Interviewer: The starting design is an antibody Fv against an ABM domain-containing protein.

Target: MSASQVIRIRARNGQSERLGLRLQQLVEPGLEAPGCLEYQVRRDALEPDLWLVCSQWREAQQMFDYLAGGIQQVFAEVLWRSLAASLEVQDDAG

Starting design: VH: EVQLVQSGAEVKKPGESLKISCKGSGYTFTDSFIGWVRQMPGKGLEWMGIIDILYLNTRYSPSFQGQVTISADKSITTAYLQWSSLKASDTAMYYCARNTGELYEGVAYWGQGTLVTVSS VL: DIVMTQTPLSSPVTLGQPASISCRSSQSVADHFGFSVLSWLQQRPGQPPRLLIYKVSNRYSGVPDRFSGSGAGTDFTLKISRVEAEDVGVYYCMQVLTPENTFGGGTKVEIK

Structure prediction before any mutation:
């Protein structure tokens, strides 16, 4: 069954540009992940500190396999380095 | 090869200052966090604090906040643990440890330890 | 800080027999995707700790397959299927979700 996900990541004060640069590095590896149909990172139009990582997957298991992989490192990094203040996952795996 | 080499054993008196070092090699030093871990004689491991080498930000365990200073010098790929005034209760083995290239794997690389003995 | 509690404190084991070590965290060590971020370390006598298991069940490079990890939520287990002489030492669980990489109190494994 197909799945989609939006990850909402809010930058700490003054960190939006650094956060965005790091998150944009996810796009190419994400598009190459098995089952990935779409992958993009965008800044919210109204909230300049809010970043959205949006993806769509052919199968929910492929999305879970991706999430269990190297992307955990990136999210650990942005939180540990205090680039991000919060991270909220919204998925639609069914 | 990733290595963390710590400074040698120290014998000190109460009230003296001390700065011990942990030199990293075999990786890009600024990509890592360096953590410091105390092991008192016959006891378990205690997390003391961690430094983000890229931004030089530190975070301390509540038990160690204000008791030690963690720092680093990027130019010589070295992290430090420092006391301004040692106590006899600081007698312990001190390890530095580096996360892998993946933070969630925890600390795969450990220094050999620095034994600090504080006695009158 | 997330408190890690290990049981037992000491595990005397007959050579070739299994050992099982439990670790409980005071709160979830799961990341925002539900994956638990817990590691196991081994400290042999007179040596620094070494990484055995990361992210609950993944063996680190060079770790024998007699070591296995399991668990979810707040309860985790390290198993040694057949204890060998070189397995003597103290085993620690460690949460890795946050930079405060707090440790359990340790479990001493020894041959009886």
């Amino acid at each position: 069954m197909s799945a989609s996900q939006v990850i909402r990541i809010r930058a700490r004060n003054g960190q939006s540009e650094r956060l965005g640069l790091r998150l944009q590095q996810l796009v190419e590896p994400g598009l190459e992940a098995p089952g990935c149909l779409e992958y993009q990172v965008r800044r919210d139009a109204l909230e300049p500190d809010l970043w959205l990582v949006c993806s769509q997957w052919r199968e929910a298991q492929q999305m879970f396999d991706y999430l269990a992989g190297g992307i955990q490192q990136v999210f650990a990094e942005v939180l540990w380095r205090s680039l991000a203040a919060s991270l909220e996952v919204q998925d639609d795996a069914g | 090869e990733v290595q963390l080499v710590q400074s040698g054993a120290e014998v000190k008196k109460p009230g003296e200052s001390l700065k011990i070092s942990c030199k990293g090699s075999g990786y890009t030093f600024t990509d890592s966090f360096i953590g410091w871990v105390r092991q008192m004689p016959g006891k378990g491991l205690e997390w003391m604090g961690i430094i983000d080498i890229l931004y030089l930000n530190t975070r301390y365990s509540p038990s160690f906040q204000g008791q030690v200073t963690i720092s680093a010098d990027k130019s010589i790929t070295t992290a430090y643990l420092q006391w301004s005034s040692l106590k006899a209760s600081d007698t312990a083995m001190y390890y530095c440890a580096r996360n892998t290239g993946e933070l969630y794997e925890g600390v795969a690389y450990w220094g050999q330890g620095t034994l600090v003995t504080v006695s009158s | 800080d997330i408190v890690m509690t290990q049981t037992p404190l000491s595990s005397p084991v007959t050579l070739g027999q299994p050992a099982s070590i439990s670790c409980r965290s005071s709160q979830s060590v799961a990341d925002h995707f539900g994956f638990s971020v817990l590691s196991w370390l081994q400290q042999r006598p007179g040596q620094p700790p070494r990484l055995l298991i990361y992210k609950v069940s993944n063996r680190y490079s060079g770790v024998p397959d007699r070591f296995s990890g399991s668990g979810a939520g707040t309860d985790f287990t390290l198993k040694i299927s057949r204890v060998e002489a070189e397995d003597v030492g103290v085993y620690y669980c460690m949460q890795v979700l946050t930079p405060e990489n707090t440790f359990g109190g340790g479990t001493k494994v020894e041959i009886k």

How does it sit?

Designer: Mostly against helices. Numbering is sequential along each chain; binder residues are marked heavy or light, and the rest are the target's. Heavy Phe33 packs against Trp80 and Arg81, heavy Asp52 forms a salt bridge with Arg81, and CDR-H3 lies along Gln72, Gln73, Ala76 and Glu77. CDR-L1 reaches a hydrophobic patch where helix residues Leu67 and Phe75 meet strand residues Ile7, Leu87 and Val89. All structures and outcomes here are computed, not measured.

Interviewer: Verdict on light H32Y + light F33Y?

Designer: Strongly detrimental, as predicted. In CDR-L1, light His32 touches Leu87 and hydrogen-bonds to its backbone, while light Phe33 meets Ile7, Leu67, Phe75 and Val89. The mutant has no reliable pose. The patch may tolerate added bulk or hydroxyls poorly, but neither edit can be blamed alone.

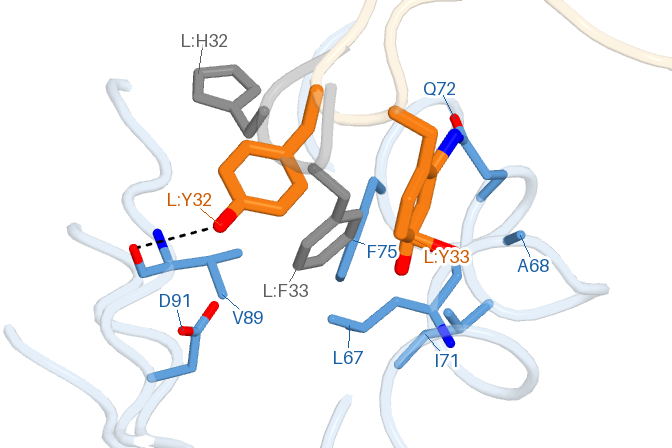
Light H32Y + light F33Y near Leu67, Phe75 and Val89, with old side chains gray, new ones orange and target residues blue. Throughout, dashed lines are the polar contacts of just the one model drawn; the text goes by what most predictions agree on, which may be fewer bonds.

Interviewer: Following light H32I, how does the binder compare with the starting design?

Designer: It is predicted to bind better and becomes the current lead. Isoleucine gives up the backbone hydrogen bond but packs against both Leu87 and Val89, while light Phe35 loses contact with Gln72. A branched aliphatic side chain plausibly suits these nonpolar strand residues better than histidine does.

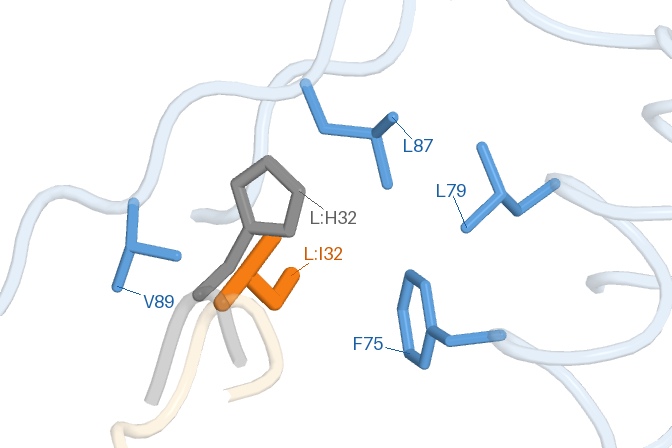
Light H32I beside Phe75, Leu79, Leu87 and Val89.

Interviewer: What's the verdict on light F35N?

Designer: Unfavourable, with much weaker predicted binding. Light Phe35, also in CDR-L1, rests on Ala68 in the current lead, and with asparagine the binder cannot be placed confidently. The ring may provide nonpolar cover for the helix that a small amide cannot.

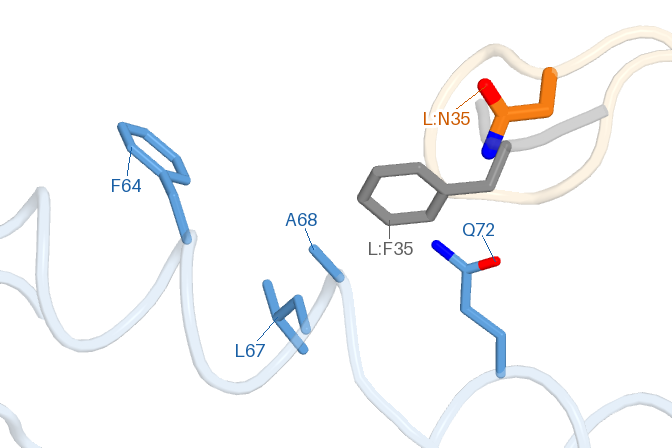
Light F35N near Phe64, Leu67, Ala68 and Gln72.

Interviewer: If heavy R59W + heavy Y104L were the only difference from the current lead, would binding remain the same?

Designer: No, it is expected to decrease. In CDR-H2, heavy Arg59 hydrogen-bonds to Ser82, whereas tryptophan leans on Trp80. In CDR-H3, leucine keeps the tyrosine's contacts with Gln72 and Ala76, adding packing and a backbone hydrogen bond to Gln73. Heavy Asn57 also gains a bond to the Arg81 backbone, and light Phe35 regains Gln72. With those gains, the contacts don't readily explain the decline.

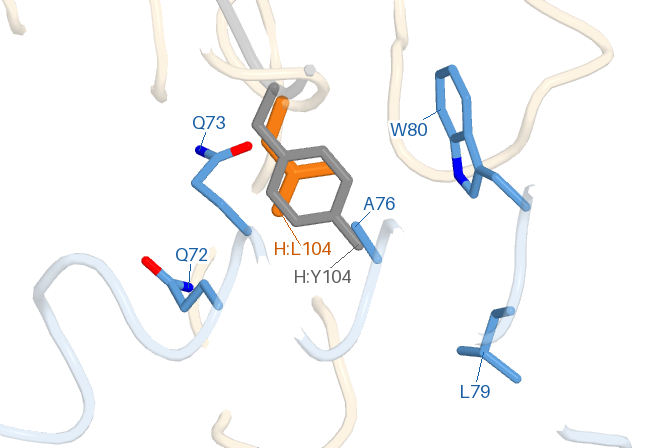
Heavy Y104L near Gln72, Gln73 and Ala76.

Interviewer: Verdict on heavy F33Y + heavy Y55Q?

Designer: Highly detrimental in the prediction. Heavy Phe33 in CDR-H1 lies against Trp80 and Arg81, and heavy Tyr55 in CDR-H2 against Arg18 and Arg81. Adding a hydroxyl to one ring and replacing the other with an amide leaves no dependable pose. This pair alone cannot separate the effects.

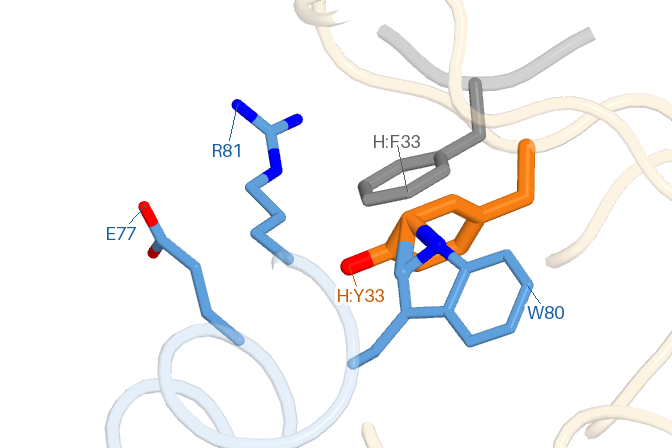
Heavy F33Y beside Glu77, Trp80 and Arg81.

Interviewer: Following heavy Y55Q alone, how does the binder compare with the current lead?

Designer: Its modelled binding is far worse, again without a convincing pose. Glutamine probably cannot replace the flat aromatic face that tyrosine offers Arg18 and Arg81. This edit suffices for a large loss, so the effect of heavy F33Y stays unknown.

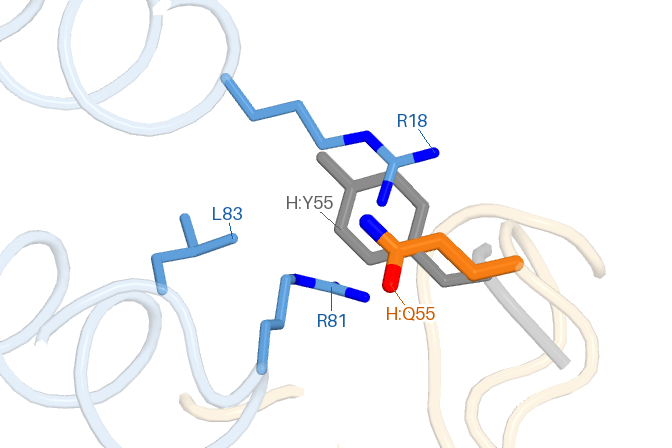
Heavy Y55Q laid onto the earlier design's pose, near Arg18, Arg81 and Leu83.

Interviewer: What's the verdict on heavy E102Q + light D31N?

Designer: Favourable: predicted binding improves, and both edits join light H32I in the current lead. Heavy Gln102 still packs against Gln73, light Asn31 still hydrogen-bonds to Gln72, and light Phe35 recovers its Gln72 contact. Each edit turns an acid into a similarly shaped amide, which may cost less to bury against neutral glutamines. The credit belongs to the pair.

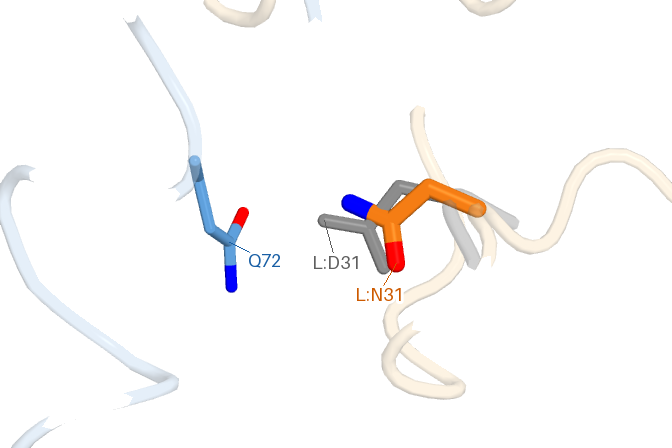
Light D31N beside Gln72.

Interviewer: If light F33L + light N101R were the only difference, would binding stay the same?

Designer: No, it is predicted to fall. Light Leu33 keeps Leu67, Gln72 and Phe75 but lacks the phenylalanine's reach to Ile7 and Ile71, and light Ile32 loses Val89. In CDR-L3, arginine packs against Trp80, which light Asn101 only grazes. Thinner packing in the hydrophobic patch may outweigh that gain.

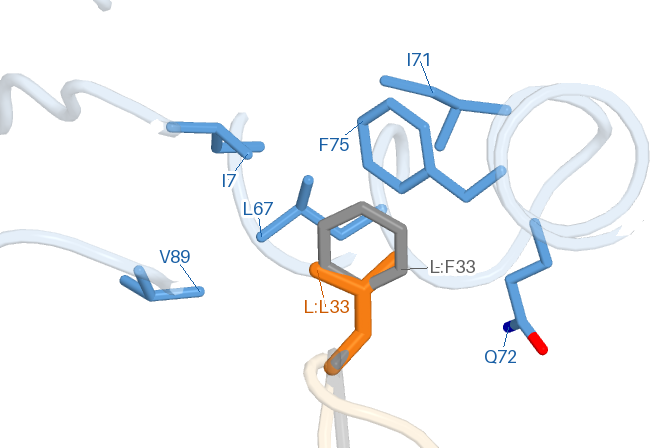
Light F33L among Ile7, Leu67, Ile71 and Phe75.

Interviewer: Verdict on heavy I50V + light L97Y?

Designer: About neutral, by prediction, so neither is kept. Shortening heavy Ile50 in CDR-H2 removes its Trp80 contact. In CDR-L3, light Tyr97 retains the leucine's backbone hydrogen bond to Trp80 and adds packing against Leu79, while light Phe33 picks up Val89. The changes may cancel, or each may matter little.

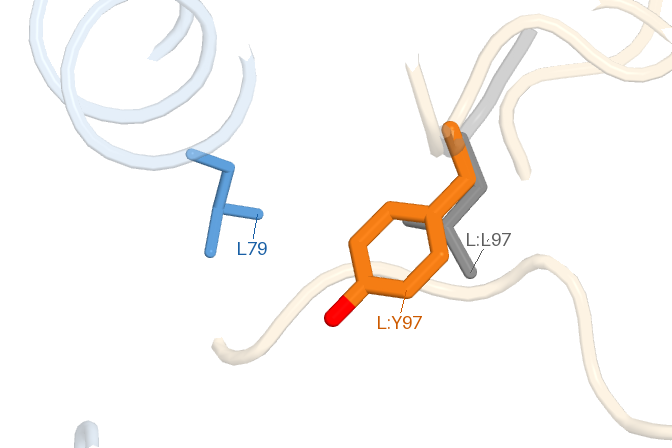
Light L97Y beside Leu79.

Interviewer: Following heavy S32D + light F35H, how does the binder compare?

Designer: It is expected to bind far worse than the current lead. Heavy Ser32 in CDR-H1 only brushes Arg81, whereas light Phe35 covers Leu67, Ala68 and Gln72. The mutant's placement is uncertain. As with light F35N, a more polar replacement may suit that surface poorly, though the new aspartate could contribute.

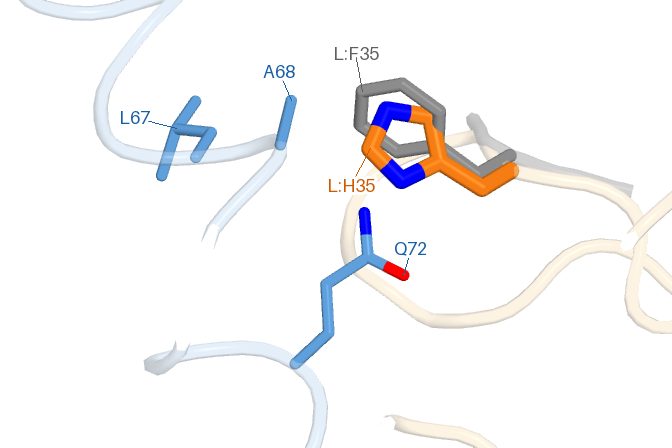
Light F35H laid onto the earlier design's pose, near Leu67, Ala68 and Gln72.

Interviewer: What's the verdict on heavy T30Q + light N31Q?

Designer: Very unfavourable for computed binding, with no trustworthy pose. Heavy Thr30 in CDR-H1 hardly reaches Arg81, while light Asn31 hydrogen-bonds to Gln72. Aspartate and asparagine both make that bond, so glutamine may be too long, but its effect isn't isolated.

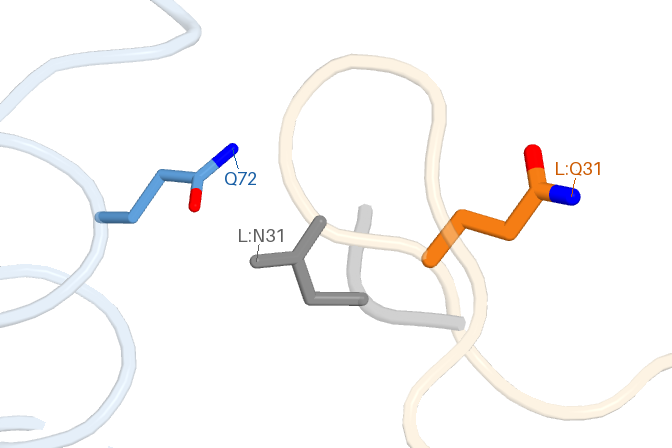
Light N31Q beside Gln72.

Interviewer: With heavy Y104Q + light I32P as the only difference, would binding remain the same?

Designer: No, it is predicted to drop sharply. Heavy Tyr104 contacts Gln72 and Ala76, and light Ile32 now sits against Phe75, Leu87 and Val89. No clear pose emerges for the mutant. Proline could distort CDR-L1 and remove that packing, although the glutamine may also matter.

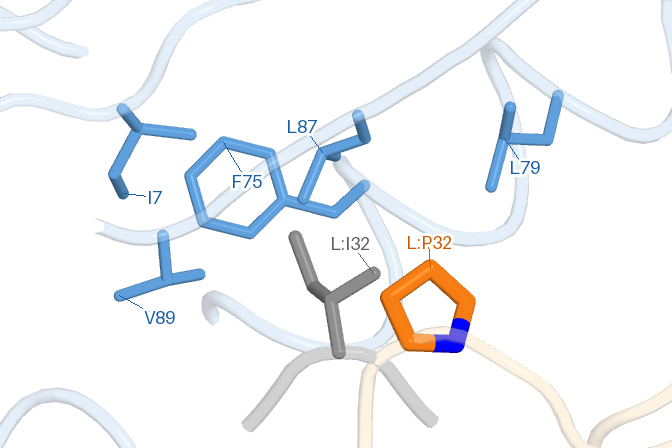
Light I32P near Phe75, Leu87 and Val89.

Interviewer: Verdict on heavy G101Y + light N101V?

Designer: Detrimental, as modelled. Heavy Gly101 hydrogen-bonds through its backbone to Gln73; tyrosine instead lies against Ala76 and Glu77. Heavy Leu103 loses its own backbone bond to Gln73 and its Glu77 contact, and light Phe33 loses Ile71. Light position 101 only skims Trp80 either way. A bulky ring in place of glycine may shift CDR-H3, though the valine can't be cleared.

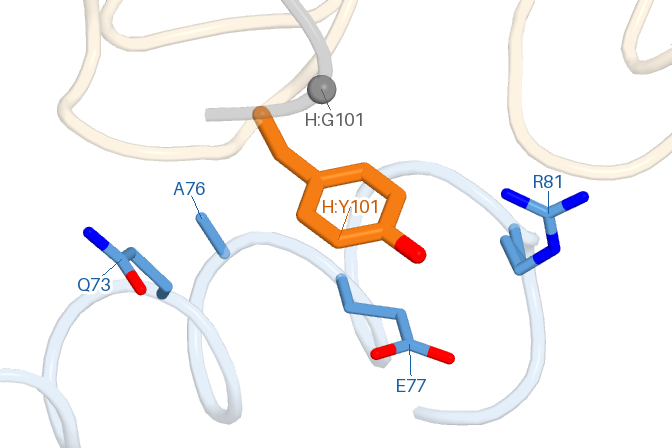
Heavy G101Y near Gln73, Ala76 and Glu77, with the old binder laid onto the new pose.

Interviewer: Following heavy F33E + heavy I50Q, how does the binder compare?

Designer: Its predicted binding is far worse, and its pose is unresolved. Both original side chains pack against Trp80, and heavy Phe33 also meets Arg81. Glutamate could in principle pair with that arginine, but together these polar replacements probably strip away the tryptophan's hydrophobic surroundings.

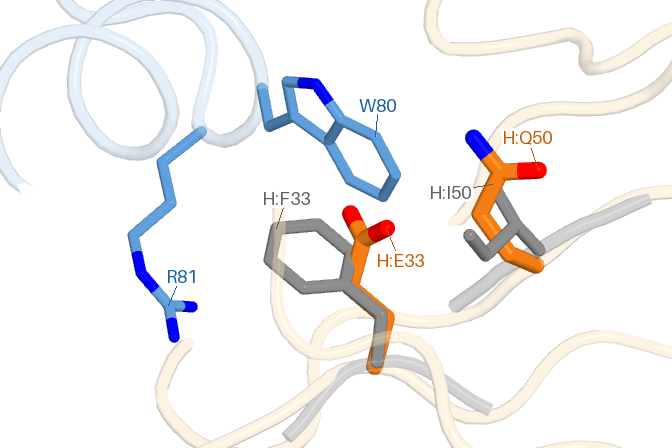
Heavy F33E + heavy I50Q laid onto the earlier design's pose, beside Trp80 and Arg81.

Interviewer: What's the verdict on heavy Q102L + light L97F?

Designer: Unfavourable, with far weaker binding expected. Heavy position 102 trades contact with Gln73 for Ala76, while light Phe97 keeps the backbone bond to Trp80. Heavy Ile50 and light Val96 both lose Trp80, and light Phe33 exchanges Ile71 for Val89. Looser packing around the tryptophan may contribute, but the contacts don't fully explain so large a loss.

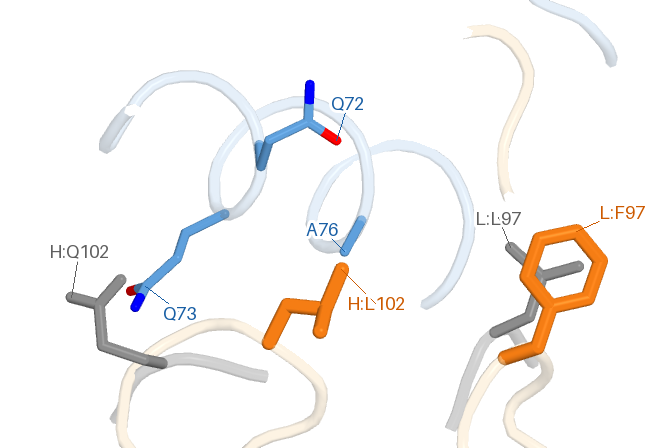
Heavy Q102L + light L97F, with Gln72, Gln73 and Ala76.

Interviewer: If heavy Y104T + light T98E were the only difference, would binding remain the same?

Designer: No, it is predicted to increase, making this mutant the current lead. Heavy Tyr104 packs against Gln72 and Ala76, whereas threonine only grazes them and Gln73. Light position 98 in CDR-L3 scarcely meets Trp80 before or after, and light Val96 loses its Trp80 contact. The contacts don't explain the gain, and neither edit is isolated.

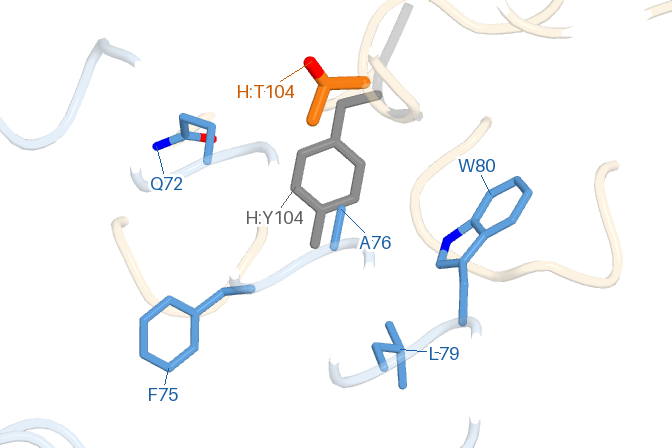
Heavy Y104T near Gln72, Phe75, Ala76 and Trp80.

Interviewer: Which design is best overall?

Designer: That one, carrying light H32I + heavy E102Q + light D31N + heavy Y104T + light T98E. It is predicted to bind far better than the start, with a confidently modelled interface.

Final design: VH: EVQLVQSGAEVKKPGESLKISCKGSGYTFTDSFIGWVRQMPGKGLEWMGIIDILYLNTRYSPSFQGQVTISADKSITTAYLQWSSLKASDTAMYYCARNTGQLTEGVAYWGQGTLVTVSS VL: DIVMTQTPLSSPVTLGQPASISCRSSQSVANIFGFSVLSWLQQRPGQPPRLLIYKVSNRYSGVPDRFSGSGAGTDFTLKISRVEAEDVGVYYCMQVLEPENTFGGGTKVEIK

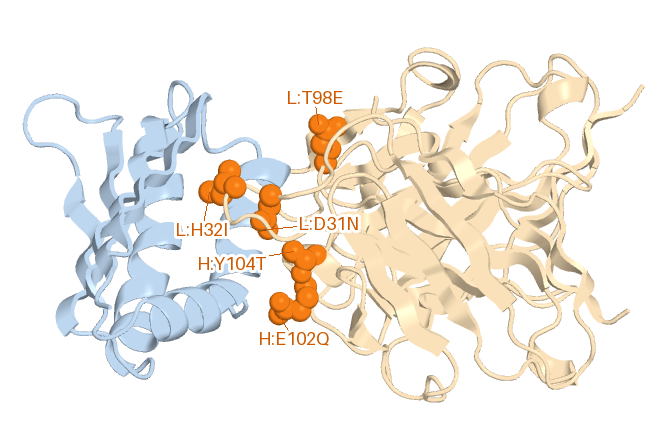
The whole final complex, with the target pale blue, the binder pale orange and side chains that differ from the start as orange spheres.

Interviewer: What does this target want from a binder?

Designer: The predictions favour hydrophobic cover where helix meets strand: isoleucine at light 32 against Phe75, Leu87 and Val89, and phenylalanines at light 33 and 35 around Leu67. Around Trp80 and Arg81, they favour keeping aromatic heavy Phe33 and heavy Tyr55, aliphatic heavy Ile50 and the heavy Asp52 salt bridge. At Gln72 and Gln73, they favour the neutral amides light Asn31 and heavy Gln102 together, with backbone bonds from heavy Gly101 and heavy Leu103. Heavy 104 needs no ring, at least as threonine paired with light Glu98.

They disfavour amides replacing light Phe35 or heavy Tyr55. Less certainly, since those edits come paired, they argue against shrinking light Phe33, lengthening light Asn31, proline at light 32, bulk at heavy 101 and polar replacements for the heavy-chain side chains cradling Trp80.